# Nanobody replacements against Salmonella paratyphi A YdgT

Target, the transcription modulator YdgT: MTVQDYLLKFRKISSLESLEKLFDHLNYTLTDDMDIVNMYRAADHRRAELVSGGRLFDVGQVPQSVWRYVQ

Starting nanobody: EVQLVESGGGVVQPGGSLRLSCAASGFTFSSIYMYWYRQAAGIERELIASIFTRDRTYYVDSVKGRFTISRDNSENTMYLQMNSLRAEDTGLYYCARDSSGGYGDPDDDLYWGQGTLVTVSS

Structure prediction before any mutation:
Amino acid sequence: MTVQDYLLKFRKISSLESLEKLFDHLNYTLTDDMDIVNMYRAADHRRAELVSGGRLFDVGQVPQSVWRYVQ
Amino acid sequence: EVQLVESGGGVVQPGGSLRLSCAASGFTFSSIYMYWYRQAAGIERELIASIFTRDRTYYVDSVKGRFTISRDNSENTMYLQMNSLRAEDTGLYYCARDSSGGYGDPDDDLYWGQGTLVTVSS
């Protein structure tokens, strides 16, 4: 699955708490290295959206200044 | 222009250790995603370790517990600490980053270093 595919899954979630539960579940269950890497990238993208008041960004378009707020 | 230069490779006996460095230039260390790959003779490059936001890391099973990826943003340098080396770890080690500012698909557009050779032999 691609970064975009995982991002669509994470976009069903509106809170950081629920995002981290889904992330932990996927991290535990996925076995393909590239699926895991793409999932990690999508999770970070969604964390950036949520700390920006839920603003949506296209993949690769999160402003650099937003990343300082991602935890 | 973006440059990645690996160093620290060499010849080591089984059970030994090496620390690889990846010096980055031509960009600030603003890319969140950096990678180590390796390539043994006759096979395709394989991912071995990744580092993400807030130093979250991922390791493939064959190196987990033996290798540690890290980075120093003030020196613009990523590291791979390799312990308990085995003959099957022999290969050319590459560092890499995403080409589009850190969030592109890693399969499409990575910037690669030139590689540093690690030989594990008794």
């Amino acid at each position: 699955m691609t970064v975009q595919d995982y991002l669509l899954k994470f976009r069903k979630i509106s809170s950081l708490e629920s995002l981290e539960k889904l992330f932990d579940h996927l991290n535990y269950t996925l076995t393909d290295d590239m699926d895991i890497v793409n999932m990690y990238r999508a999770a970070d993208h969604r964390r950036a959206e949520l700390v920006s008041g839920g603003r949506l960004f296209d993949v690769g378009q999160v402003p650099q200044s937003v990343w300082r707020y991602v935890q | 222009e973006v440059q990645l230069v690996e160093s620290g490779g060499g010849v080591v006996q089984p059970g030994g250790s090496l620390r690889l460095s990846c010096a980055a230039s031509g960009f600030t260390f603003s890319s969140i995603y950096m990678y180590w790959y390796r390539q043994a003779a006759g096979i395709e490059r394989e991912l071995i370790a990744s580092i993400f936001t807030r130093d979250r890391t991922y390791y493939v099973d064959s190196v987990k517990g033996r290798f540690t990826i890290s980075r120093d943003n003030s020196e613009n340098t990523m590291y791979l600490q390799m312990n308990s080396l085995r003959a099957e770890d022999t290969g050319l080690y590459y560092c890499a980053r995403d080409s589009s500012g850190g969030y592109g698909d890693p399969d499409d557009d990575l910037y690669w270093g030139q590689g540093t050779l690690v030989t594990v032999s008794s």

The target site is mostly helical, including the stretch from D33 to R47 and residues Q64, W67 and R68, with V59, G60, V70 and Q71 in loops. The starting binder cannot be placed on it reliably.

All structures and binding effects here are model predictions, and experiments might show otherwise. Numbering is sequential along each chain, rather than by an antibody scheme. Each trial is compared with its parent, the best design so far.

## Trial 1: S31T, T53L, S100E

S31T, T53L and S100E together give a better predicted binder, which becomes the parent. In the pose that emerges, CDR2 residue L53 rests against target D44, W67 and V70, while T31 and E100 only graze the target. Leucine plausibly suits this partly nonpolar patch, but no replacement is isolated.

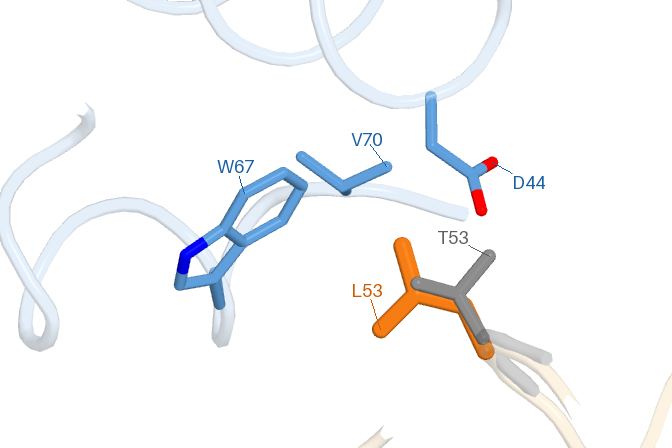
T53L beside target D44, W67 and V70, with the old side chain gray, the new orange and target residues blue. Here and below, any dashes link polar atoms that lie close in one sampled model; the text counts only contacts that most of the models share.

## Trial 2: Y58H, Y103F, G104P

Y58H, Y103F and G104P leave predicted binding about level, so the parent stays. In CDR2, H58 still hydrogen bonds to target D33 but covers less surface. In CDR3, F103 gives up hydrogen bonds to target H45 and G60 while packing more broadly, and P104 bonds to the G60 backbone. Gains may offset losses.

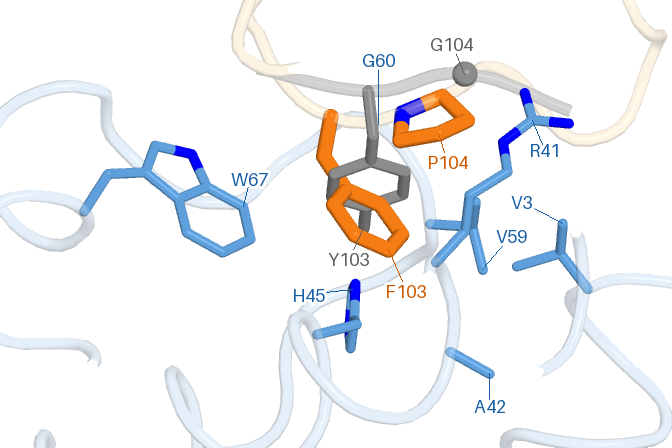
Y103F and G104P among target residues including R41, H45, V59 and G60.

## Trial 3: Y33H

Y33H is predicted to improve binding greatly and is carried forward. This CDR1 residue keeps its hydrogen bond to target D44 and now also lies against target R41, while the binder's L53 backbone gains a bond to D44. The smaller ring probably lets the loops settle closer to the helix.

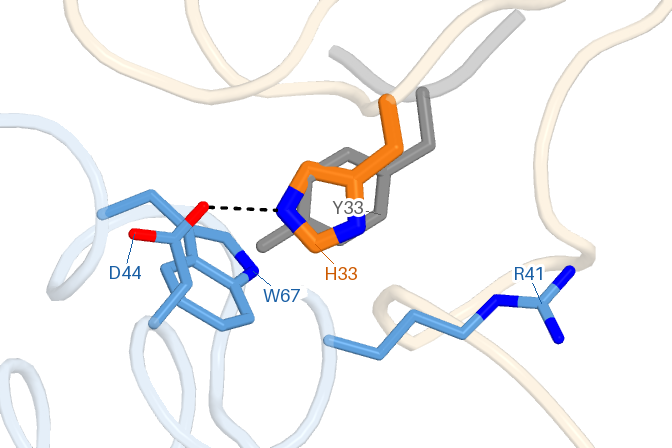
Y33H with target R41, D44 and W67.

## Trial 4: Y58H

Y58H alone barely changes expected affinity and is not kept. Histidine preserves the hydrogen bond to target D33 and contact with target I36, apparently enough to substitute for tyrosine.

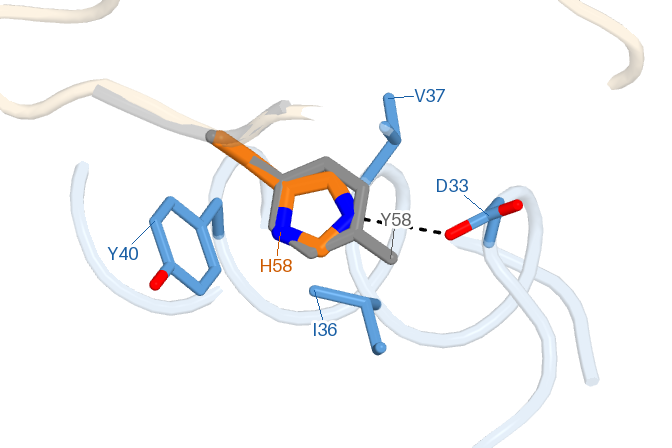
Y58H with target D33, I36, V37 and Y40.

## Trial 5: T31Y, Y35L, R54V

The T31Y, Y35L and R54V variant is a poorer predicted binder and is dropped. Binder Y31 meets target W67 and R68, as threonine does. The nonpolar side chains at 35 and 54 cannot keep the hydrogen bonds to target R41 and the R68 and V70 backbone, respectively. Either loss could contribute.

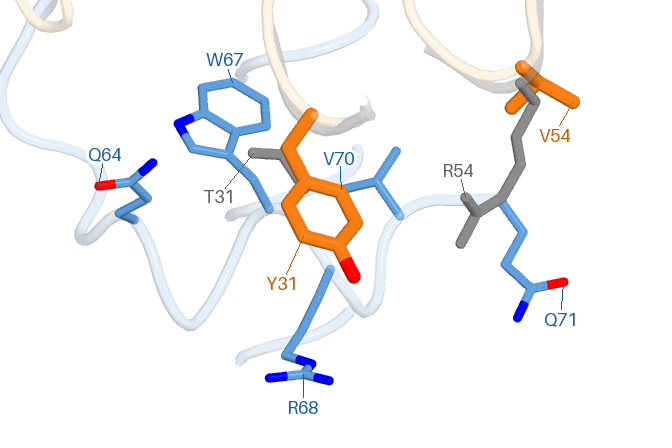
R54V and T31Y with target Q64, W67, R68, V70 and Q71.

## Trial 6: G101Q

With G101Q, predicted binding holds steady and the parent remains. The CDR3 glycine only brushes target G60 and Q61, and glutamine finds no lasting partner.

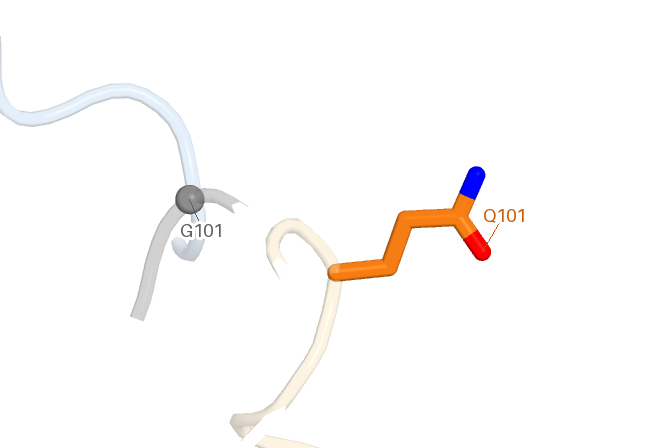
G101Q, with the parent overlaid on the new pose and no target residue near enough to draw.

## Trial 7: Y103Q

Y103Q is expected to reduce affinity and is discarded. Tyrosine nestles among target V3, R41, H45 and V59 and hydrogen bonds to H45, whereas glutamine scarcely reaches V59. Losing the broad aromatic surface is the likely cost.

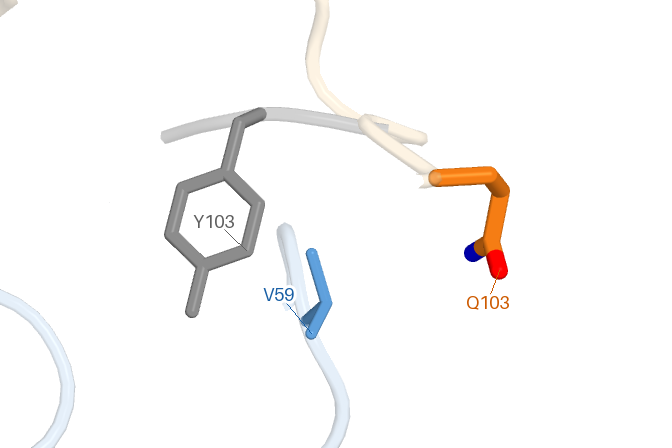
Y103Q near target V59, with the parent overlaid on the new pose.

## Trial 8: L53V, Y58H, D107T

Combining L53V, Y58H and D107T is predicted to impair binding, so none is kept. Binder V53 retains leucine's neighbors but loses the backbone bond to target D44. Binder H58 still bonds to target D33, and T107 skims a surface that aspartate does not engage. Since Y58H alone is neutral, suspicion falls on the other two.

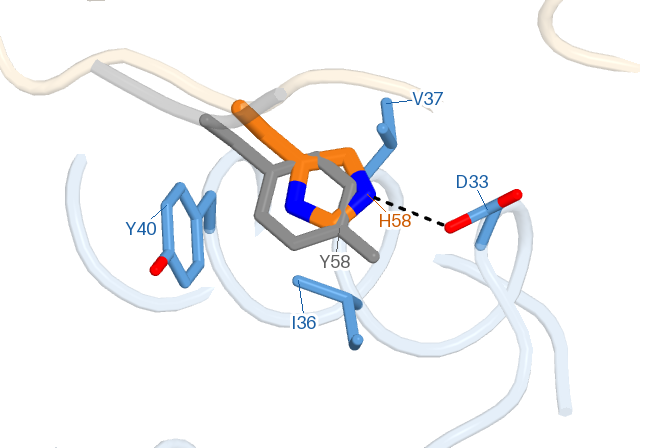
Y58H beside target D33, I36, V37 and Y40.

## Trial 9: T28D

T28D makes little difference to predicted binding and is set aside. Either side chain at this CDR1 position merely grazes target Q64, suggesting a peripheral role.

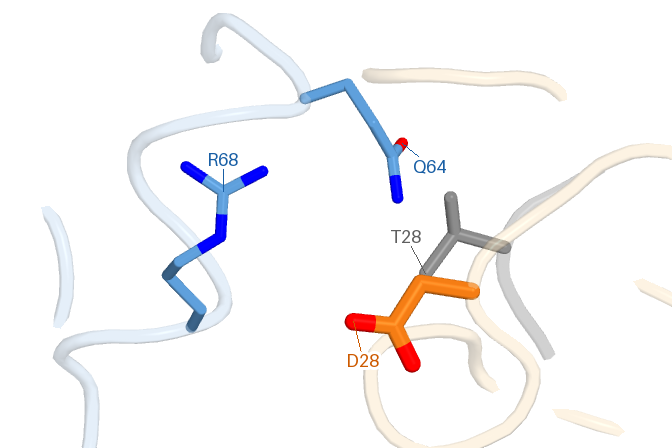
T28D with target Q64 and R68.

## Trial 10: Y58T

Expected affinity is about the same with Y58T, and the parent stands. Threonine loses the hydrogen bond to target D33 but contacts target I36 and Y40. Binder R54 also loses its bonds to the target backbone, so these bonds appear dispensable here.

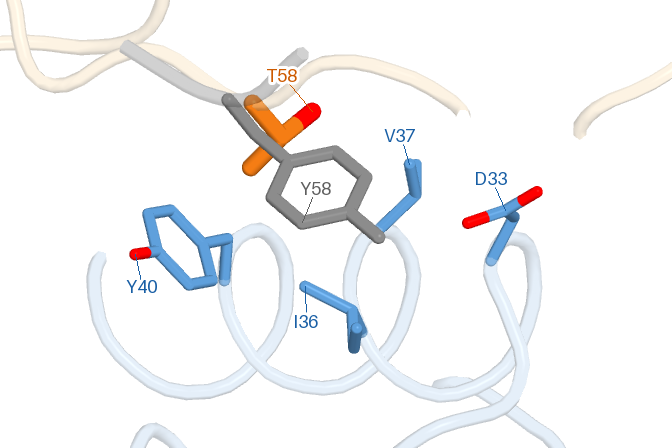
Y58T with target D33, I36, V37 and Y40.

## Trial 11: Y103W

Y103W yields a comparable predicted binder and is not adopted. Tryptophan covers tyrosine's patch and reaches target G60, though it lacks the hydrogen bond to target H45. Alongside the glutamine result, this suggests that aromatic packing matters more than the hydroxyl.

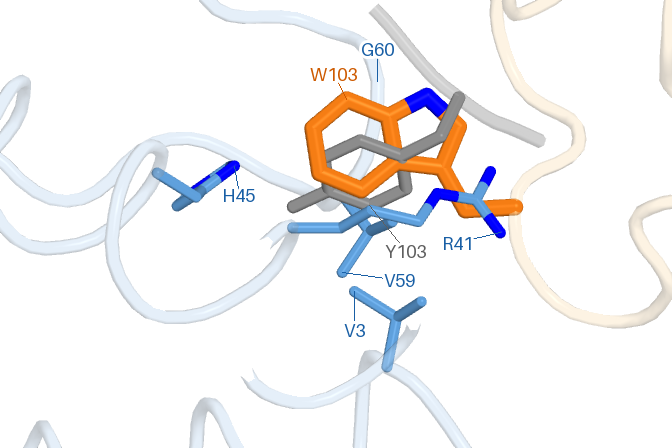
Y103W with target V3, R41, H45, V59 and G60, the parent overlaid on the new pose.

## Trial 12: L53K

L53K is predicted to impair binding, so leucine stays. Lysine keeps the contacts with target D44, W67 and V70, but its charge may be costly to bury beside nonpolar groups. Neighboring binder R54 also changes hydrogen bond partners.

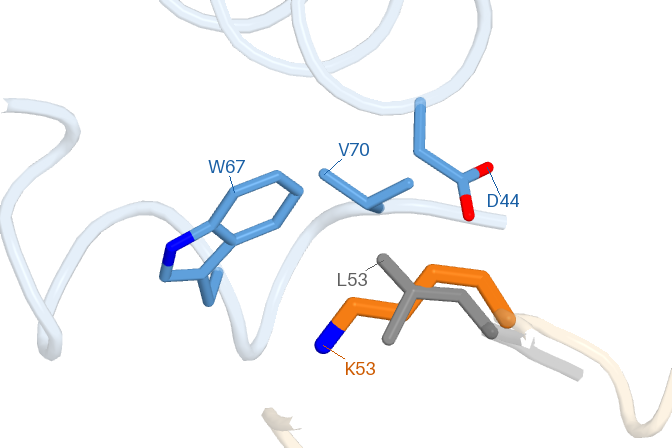
L53K with target D44, W67 and V70.

## Trial 13: Y58M

Y58M gives a poorer predicted binder and is dropped. Methionine touches target D33, I36 and V37 without bonding to D33, and binder R54 loses its bonds to target R68 and V70. Y58T tolerates the same losses, so contacts do not explain the difference.

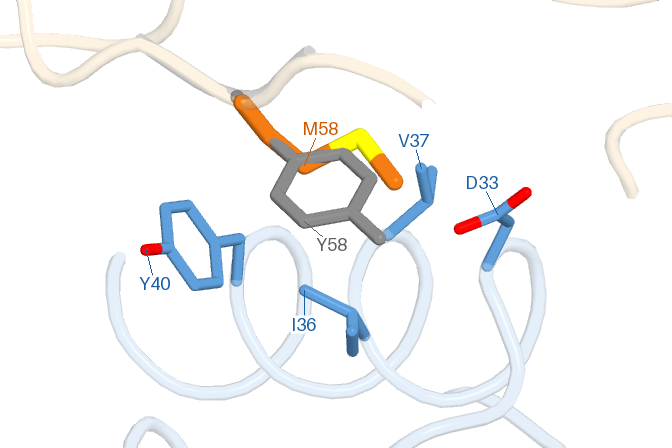
Y58M with target D33, I36, V37 and Y40.

## Trial 14: F52M

F52M is expected to reduce affinity sharply and is rejected. The CDR2 phenylalanine spans target V37 and Y40, while methionine holds only Y40, and adjacent binder L53 loses its backbone bond to target D44. The rigid ring may both cover the helix and brace the loop.

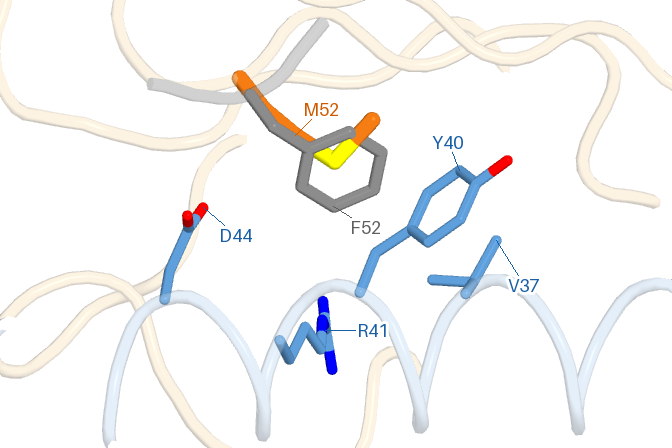
F52M with target V37, Y40, R41 and D44.

## Trial 15: L53N

The L53N variant is a poorer predicted binder, leaving the parent in place. The backbone bond to target D44 survives, but packing against target D44, W67 and V70 disappears. As with lysine, a polar end seems ill suited to this patch.

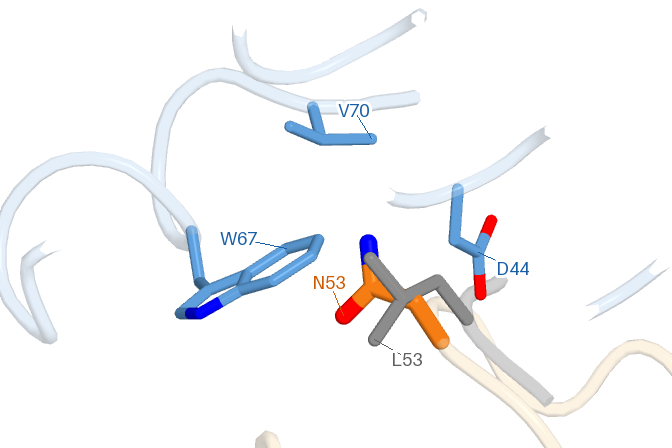
L53N with target D44, W67 and V70.

## Trial 16: I32A

I32A is expected to enhance affinity and joins the parent. Neither side chain steadily contacts the target, though binder F52 now leans on target R41. The effect seems indirect, perhaps through how CDR1 settles with less bulk.

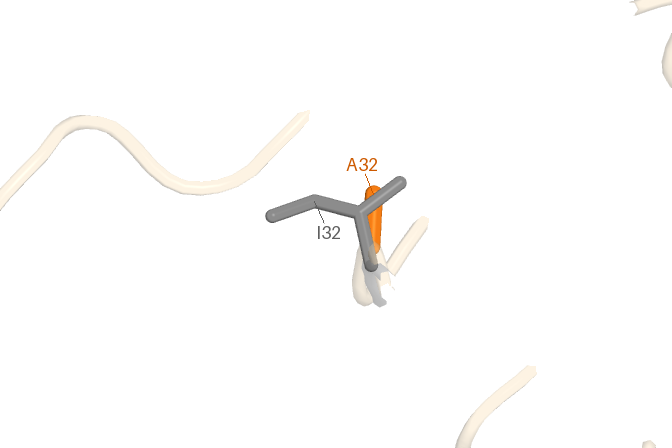
I32A, with no target residue near enough to draw.

## Trial 17: H33D, R54G, Y58H

H33D, R54G and Y58H are predicted to impair binding severely and are discarded. Aspartate at binder position 33 puts a negative charge beside target D44, where histidine offers a hydrogen bond. Binder G54 loses hold of the target's end, and the pose shifts, although H58 still bonds to target D33. Repulsion and lost contacts may both contribute.

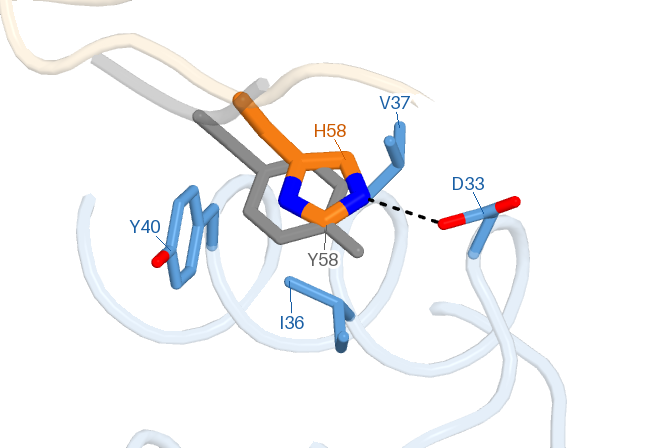
Y58H near target D33, I36, V37 and Y40.

## Trial 18: Y58H, P106S, L110Y

Predicted binding is essentially unchanged by Y58H, P106S and L110Y, and the parent is retained. Binder H58 keeps its bond to target D33, and position 106 stays unengaged. Binder Y110 and D105 gain polar interactions with target R41, perhaps offset by losses such as the bond from binder Y103 to target H45.

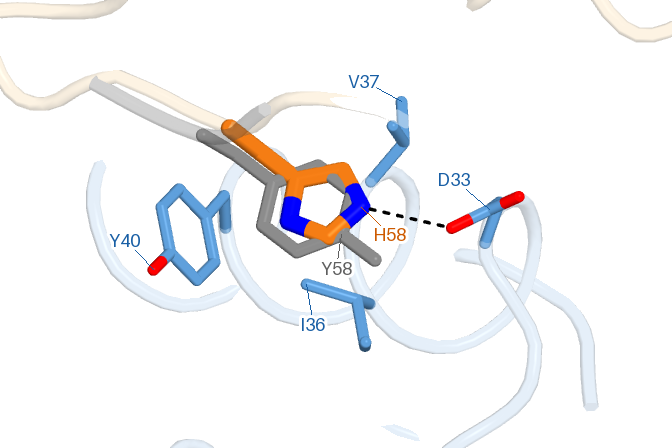
Y58H alongside target D33, I36, V37 and Y40.

## The resulting design

The best design comes from trial 16 and carries S31T, I32A, Y33H, T53L and S100E. It is a far better predicted binder than the start, with a confidently modelled interface.

Final sequence: EVQLVESGGGVVQPGGSLRLSCAASGFTFSTAHMYWYRQAAGIERELIASIFLRDRTYYVDSVKGRFTISRDNSENTMYLQMNSLRAEDTGLYYCARDSEGGYGDPDDDLYWGQGTLVTVSS

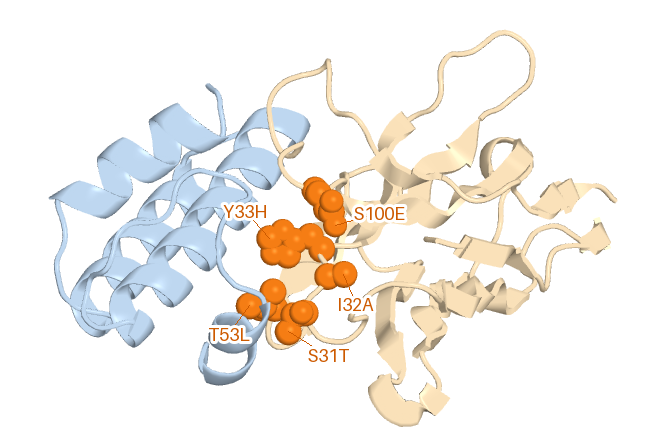
The whole complex, with target pale blue, binder pale orange and side chains that differ from the start as orange spheres.

## What YdgT wants from a binder

The predictions favor an interface centered on target R41 and D44. A compact, hydrogen-bonding histidine at binder position 33 meets both. Binder Y35 hydrogen bonds to R41, while binder D98 and R56, neither varied here, form salt bridges with R41 and D44, respectively.

Around this polar center, the predictions favor phenylalanine at binder 52 against target V37 and Y40, leucine at 53 against target W67 and V70, and a large aromatic at 103 near target V3 and V59. Alanine is preferred to isoleucine at binder 32, and position 58 accepts tyrosine, histidine or threonine.

The binder replacements to avoid are methionine at 52 or 58, lysine or asparagine at 53, and glutamine at 103. An acid at 33 and removal of Y35 or R54 also look unfavorable, though that evidence comes only from combined replacements.